# A helical minibinder against a NusG-like domain

The starting design was an 88-residue minibinder with three helices, the first two of which lay across a NusG-like N-terminal domain-containing protein from Roseburia intestinalis.

Target: MEQSLVWYPVQSNEERAYIVKNKWQLKKFNRIFGCEAFIYPALYVNFFGEFTPVDIKSISSYEKLGYKIIKL

Starting design: SREKRRLNQIIRMADMIEKILKLIDEGDESAVDIGRKRLDKFRRAVEEKDKVLAKMTNPKYKRRFKRQGKRLERLYKKLERKLKRLSQ

The predicted pose of the binder on its target:
Amino acid sequence: MEQSLVWYPVQSNEERAYIVKNKWQLKKFNRIFGCEAFIYPALYVNFFGEFTPVDIKSISSYEKLGYKIIKL
Amino acid sequence: SREKRRLNQIIRMADMIEKILKLIDEGDESAVDIGRKRLDKFRRAVEEKDKVLAKMTNPKYKRRFKRQGKRLERLYKKLERKLKRLSQ
């Protein structure tokens, strides 16, 4: 089992982040992405194909980094 | 092609570090935390880039990847130093 293959597989890294404010949005997020996330409210940030929940106050910082901020 | 996608990947990664460094310099409230959370994956990318380069066969993409690899390593070291200083 491999811990991390930053260079493998070769896929585009999507700079997208998803706002998850409540239980309903969390259920939708998990259904869409096949995840078992449990933290809300949070911004779920995609980095190398992995979603990491971060504080929603970080939205403007991620926008400055070129992320698309998506409301569910 | 696969090798073009590898080249694009290293370019985007280097660009991301550069943007994080710029935000830290500008006093962005979240940029330090963003850098810290991502530092391990950047480090792994730097450590593994020569293995990726060795498997590349297209001389145009291989040469460009090598150049971006040097850029990535330089930016990573700068980010690592800046985050270490901010922790003291």

At one end of the interface, all three binder helices met target W7. The middle covered target F47 and F48, and the other end rested on a target helix bearing S61, Y62, K64 and L65. The structures were computed, and every change in binding described here was a prediction, not a measurement. Each candidate carried replacements in the binder and was compared with the baseline, the best design up to that point.

## Around target W7 and the target helix

The first candidate was R6L/A45V. Binder R6 had touched target W7, Y8 and V10 and hydrogen-bonded to the W7 backbone, while binder A45 lay against W7 and made a backbone hydrogen bond to it. Judged against the baseline, the predicted hold was neither firmer nor looser, and the pair was not kept. L6 made no lasting contact, but V45 reached target W7 and F48, so added nonpolar contact may have offset the lost hydrogen bonds.

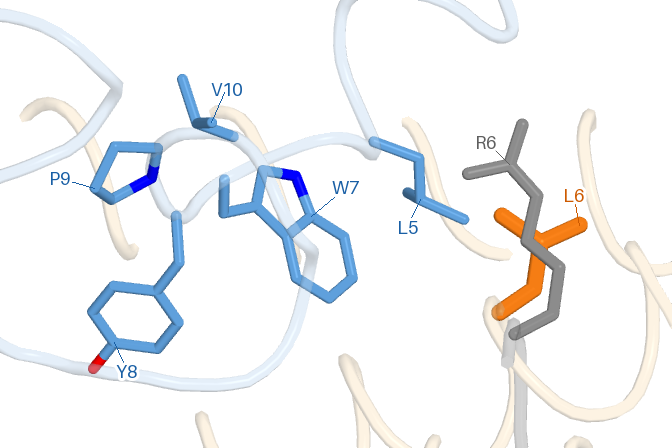
R6L near target W7, Y8 and V10, with the old side chain in gray, the new one in orange and target residues in blue. Each close-up shows one of several predicted models, with close polar atoms joined by dashes; some don't hold up in repeat predictions, and the text doesn't count them.

I34P replaced a helix 2 isoleucine that rested against target Y62 and L65. The prediction flagged a possible large loss of affinity. The binder could not be placed reliably, plausibly because proline both disrupts a helix and offers less nonpolar surface.

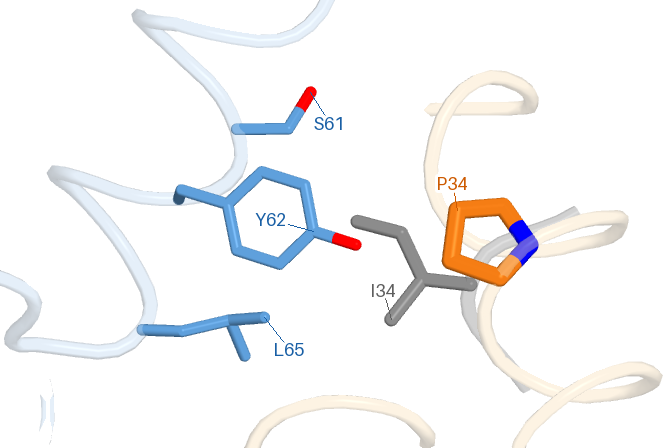
I34P, laid onto the earlier pose, with target S61, Y62 and L65.

F65L altered the helix 3 residue that leaned on target W7. Predicted binding was reduced, tentatively. The leucine had no persistent contact with the target, suggesting that the larger ring was needed to reach the tryptophan.

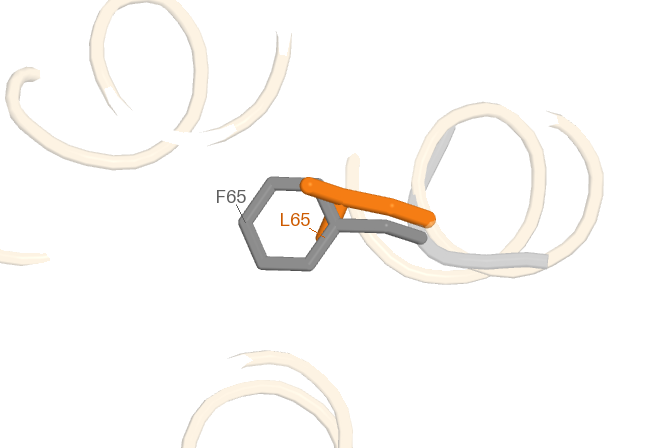
F65L, with the old binder laid onto the new pose and no target residue close enough to draw.

## Near target F47 and E15

R38L replaced an arginine that lay against target F47 and Y67 and hydrogen-bonded to the latter. As a result, predicted affinity was lost. Leucine kept only the F47 contact, and binder M16 and L23 lost touch with target L65. The site seemed to favor a side chain capable of hydrogen bonding as well as packing.

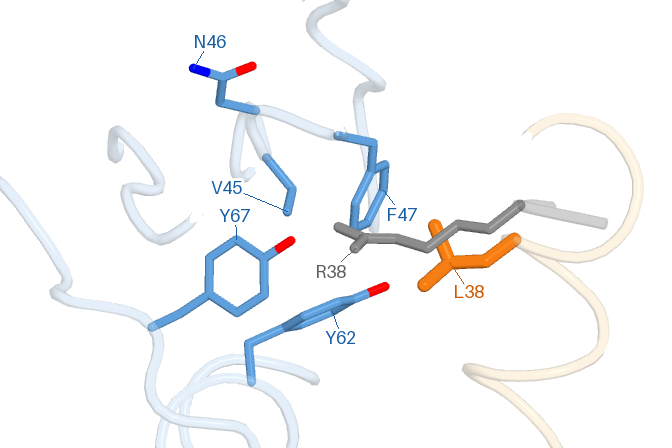
R38L beside target F47, Y62 and Y67.

R12W/R38K changed the same arginine together with binder R12, which had a salt bridge to target E15 and a hydrogen bond to the backbone of target N13. The modelled hold was far looser than the baseline's. No dependable pose emerged. Tryptophan could not have kept the salt bridge, but the effects of the two replacements could not be separated.

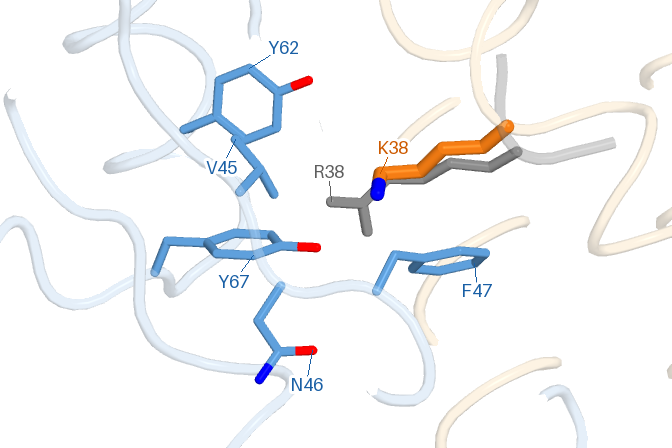
R38K beside target F47, Y62 and Y67.

## The edges of the interface

L72D replaced a helix 3 leucine that only grazed target W7. It was flagged for a possible loss of predicted affinity, and the binder's placement became uncertain. So marginal a contact hardly explained this; a charge may have disturbed the packing among the binder's own helices.

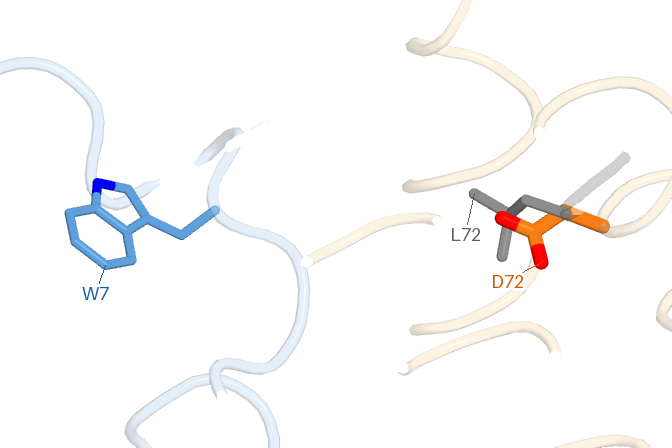
L72D near target W7.

D28W changed a loop aspartate that hydrogen-bonded to target S61 and formed a salt bridge with target K64. Predicted binding was greatly reduced, with no trustworthy pose. A bulky, neutral indole was presumably a poor substitute for a carboxylate beside a hydroxyl and an amine.

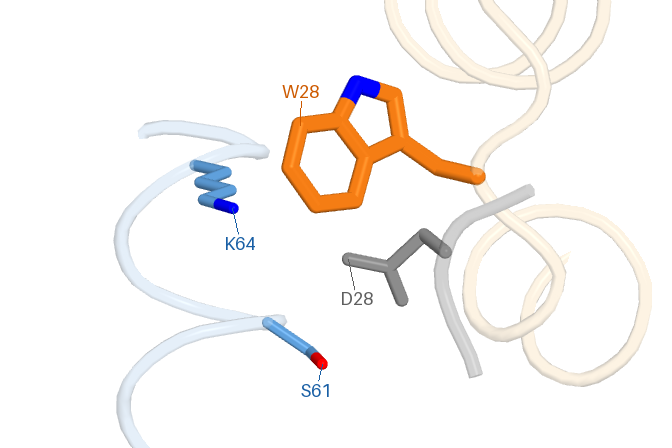
D28W beside target S61 and K64.

E48S/K49R changed neighbors in helix 2, of which E48 lay against target W7 and K49 only brushed it. Computed affinity was lost as a result. Neither new residue held a contact, and binder Q9 and M13 also parted from W7. The pair seemed to loosen this end of the interface, although neither replacement was tested alone.

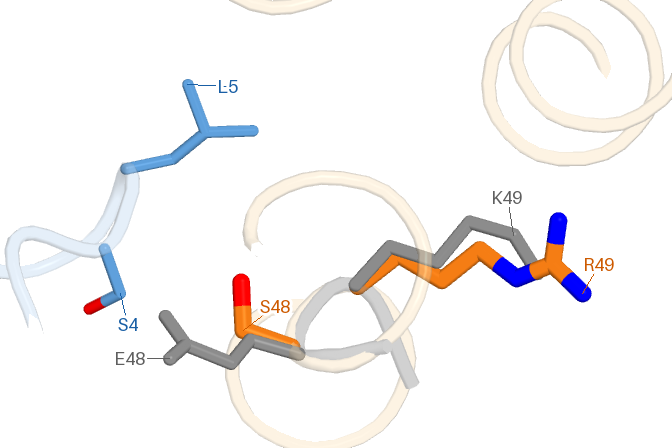
E48S/K49R near target S4 and L5, with the old binder laid onto the new pose.

## Between target W7 and F48, and behind the binding face

M13Y/I17L replaced a methionine touching target W7 and F48 and an isoleucine with no regular target contact. Judged against the baseline, the predicted hold was firmer, and this candidate became the new baseline. Y13 kept both aromatic neighbors, reached target V6 and hydrogen-bonded to its backbone, while L17 stayed off the interface. A ring tipped with a hydroxyl plausibly suited this mixture of aromatic surface and exposed backbone, though the gain belonged to the pair.

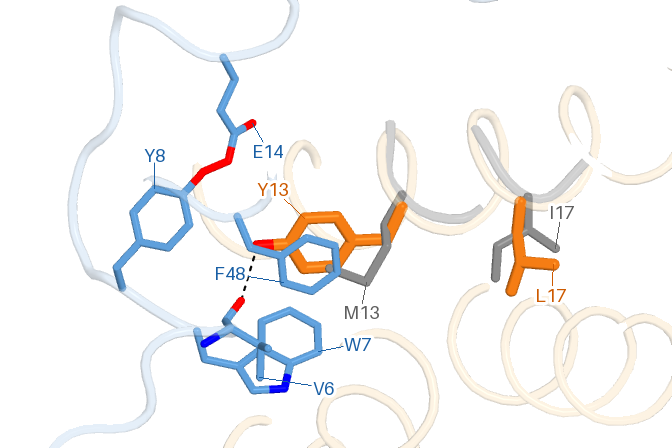
M13Y/I17L near target V6, W7 and F48.

L39F enlarged a helix 2 residue that made no consistent contact with the target. The prediction flagged a possible affinity gain, and the replacement was carried forward. F39 also stayed clear of the target, but binder M16 gained contact with target F47 and F48, and binder R38 gained a hydrogen bond to target T52 while losing the one to Y67. The ring probably acted indirectly, by adjusting how the helices sat together.

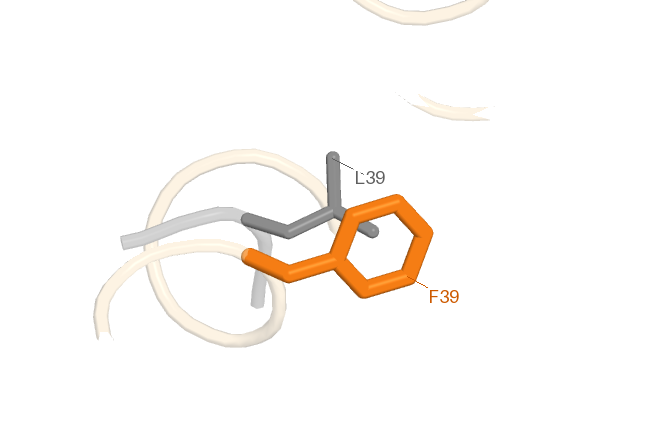
L39F, with no target residue close enough to draw.

Y13T shortened the tyrosine that spanned target V6, W7 and F48. Predicted binding was sharply reduced. Threonine touched target Y8 and hydrogen-bonded to its backbone, but gave up all the tyrosine's partners. A hydroxyl alone was apparently insufficient without a large side chain to fill the space.

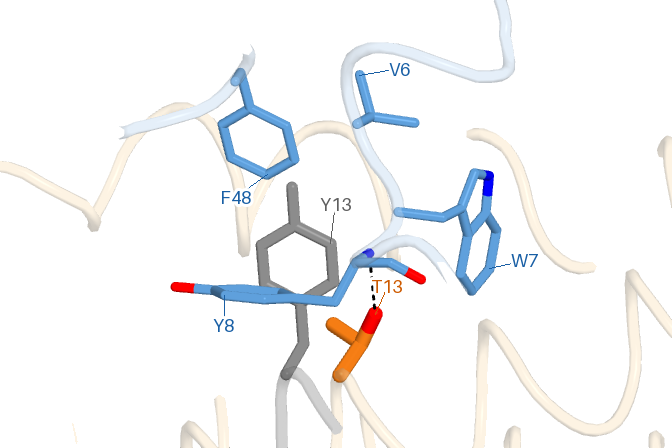
Y13T among target V6, W7, Y8 and F48.

## Along helices 1 and 2

R6K/I20L made conservative changes to residues touching target W7 and L65, respectively. As a result, much predicted affinity was lost. The complex had no well-defined pose, so the loss could not be traced to particular contacts.

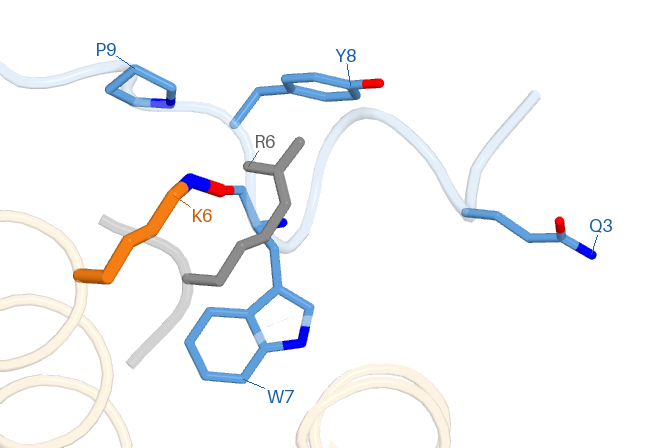
R6K near target Q3, W7, Y8 and P9.

R6K was then tried alone, at the arginine lying against target W7. The modelled hold was looser than the baseline's. Lysine still touched W7, so the contacts did not explain the decline. The loss was smaller than for the pair, suggesting that I20L had done harm of its own.

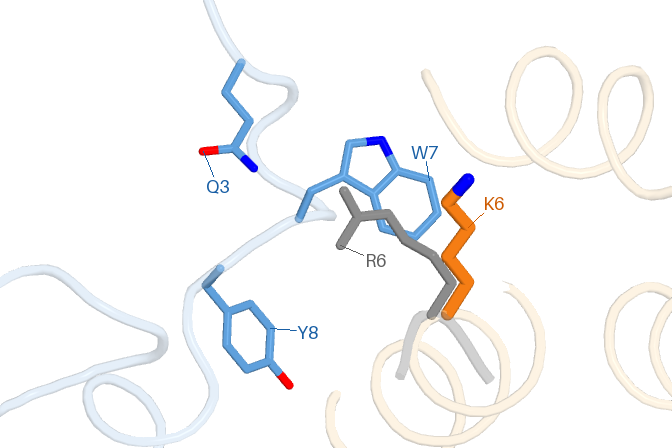
R6K near target Q3, W7 and Y8.

D28N/F42I replaced the aspartate paired with target S61 and K64 and a phenylalanine resting on target F47. The prediction flagged a possible large affinity loss, and gave no reliable pose. Asparagine lacked the charge and isoleucine the aromatic ring, and either could have been responsible.

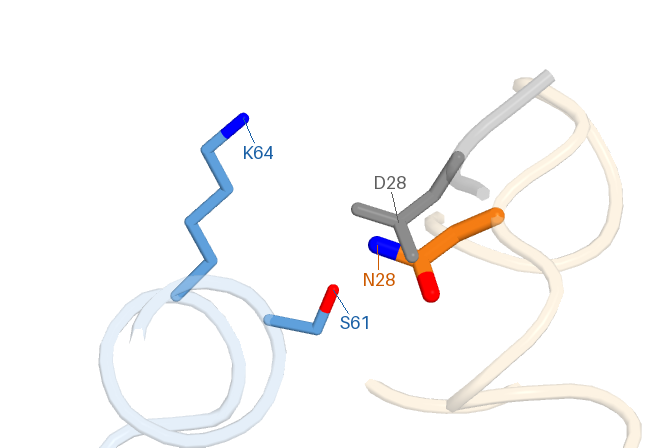
D28N beside target S61 and K64.

R12F replaced an arginine that, in this baseline, formed salt bridges with target E14 and E15 and touched target F48. Predicted binding was greatly reduced, and the binder's position was unresolved. Together with the earlier tryptophan candidate, this suggested that an aromatic ring could not stand in for positive charge beside these glutamates.

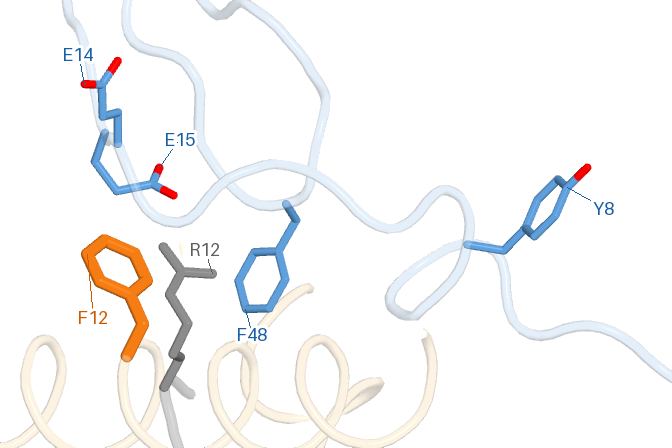
R12F near target E14, E15 and F48.

E48D shortened a glutamate that now hydrogen-bonded to target S4. A large amount of computed affinity was lost. Aspartate kept that bond, but binder R12 and M16 lost contact with target F48. The local contacts did not account for the size of the loss; the shorter side chain may have shifted the binder as a whole.

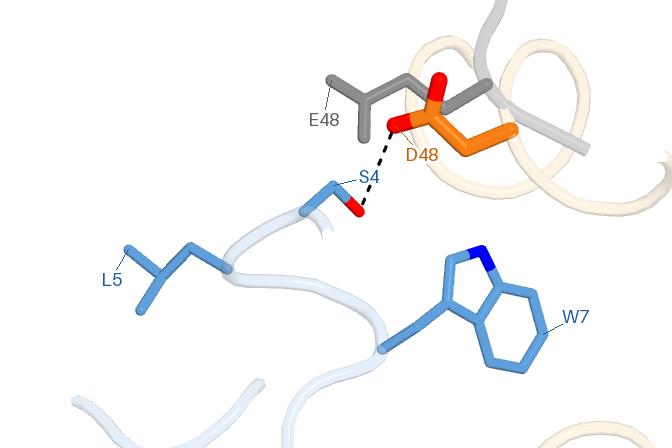
E48D near target S4, L5 and W7.

## The target helix and the neighboring strands

D28S put a small polar residue in place of the aspartate bonded to target S61 and K64. The predicted hold was far looser than the baseline's, and no convincing pose was found. Serine removed the charge without adding bulk, which pointed to the carboxylate as the feature missing from every variant at this position.

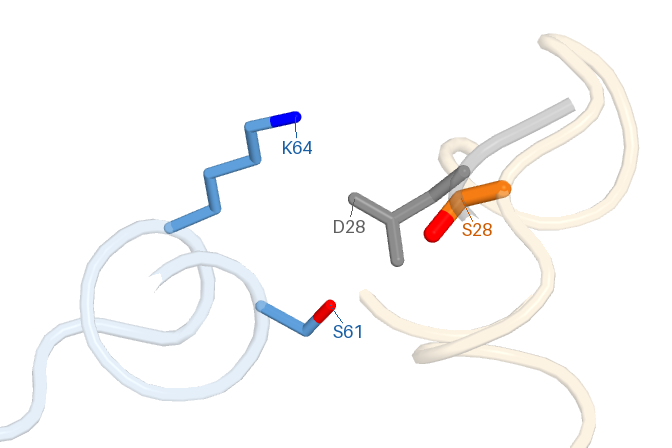
D28S, laid onto the earlier pose, with target S61 and K64.

I20R replaced the isoleucine that met target L65. It was flagged for a possible large loss of predicted affinity, again without a settled pose. A long, charged side chain probably suited this nonpolar patch poorly, and the earlier leucine candidate hinted that shape mattered too.

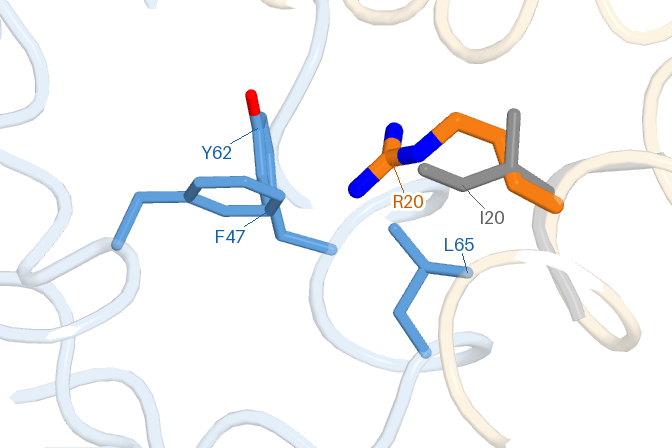
I20R, laid onto the earlier pose, with target F47, Y62 and L65.

R38H replaced the arginine that now touched target F47 and hydrogen-bonded to target T52 and Y62. Predicted binding was improved, tentatively, and the replacement was kept. Histidine lay against all three residues and retained the Y62 hydrogen bond, while binder R44 gained a salt bridge with target E50. A compact polar ring seemed to combine close packing with the hydrogen bonding that leucine had been unable to supply.

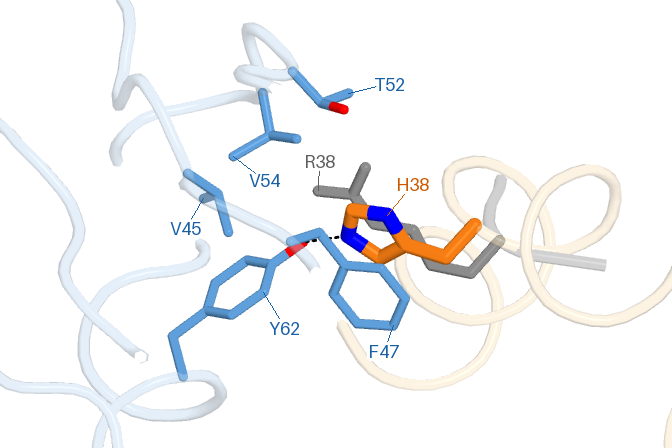
R38H among target F47, T52, V54 and Y62.

## The whole interface

The best design carried M13Y/I17L/R38H/L39F. It was predicted to bind far better than the starting design, and its interface was modelled with confidence.

Final design: SREKRRLNQIIRYADMLEKILKLIDEGDESAVDIGRKHFDKFRRAVEEKDKVLAKMTNPKYKRRFKRQGKRLERLYKKLERKLKRLSQ

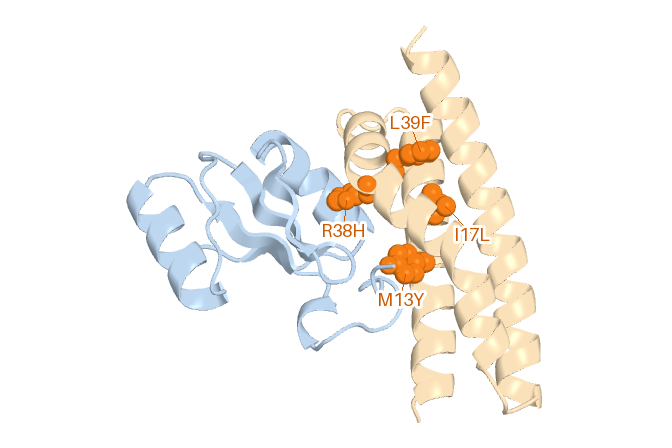
The final complex, with the target in pale blue, the binder in pale orange and side chains that differ from the start as orange spheres.

The predictions favored a binder that covered the target's aromatic and nonpolar residues closely. Around target W7 and F48, this meant tyrosine at binder position 13 and phenylalanine at 65. Against target L65, it meant isoleucines at binder positions 20 and 34. Between target F47, T52 and Y62, histidine was preferred at binder position 38, with phenylalanine at 39 acting from behind the interface.

At the margins, the predictions favored specific polar side chains in the binder: aspartate at 28 for target S61 and K64, arginine at 12 for target E15, glutamate at 48 near target S4, and arginine over lysine at 6. They disfavored neutralizing position 12 or 28, shrinking 13, 48 or 65, placing charge at 20 or 72, and putting proline into helix 2 at position 34.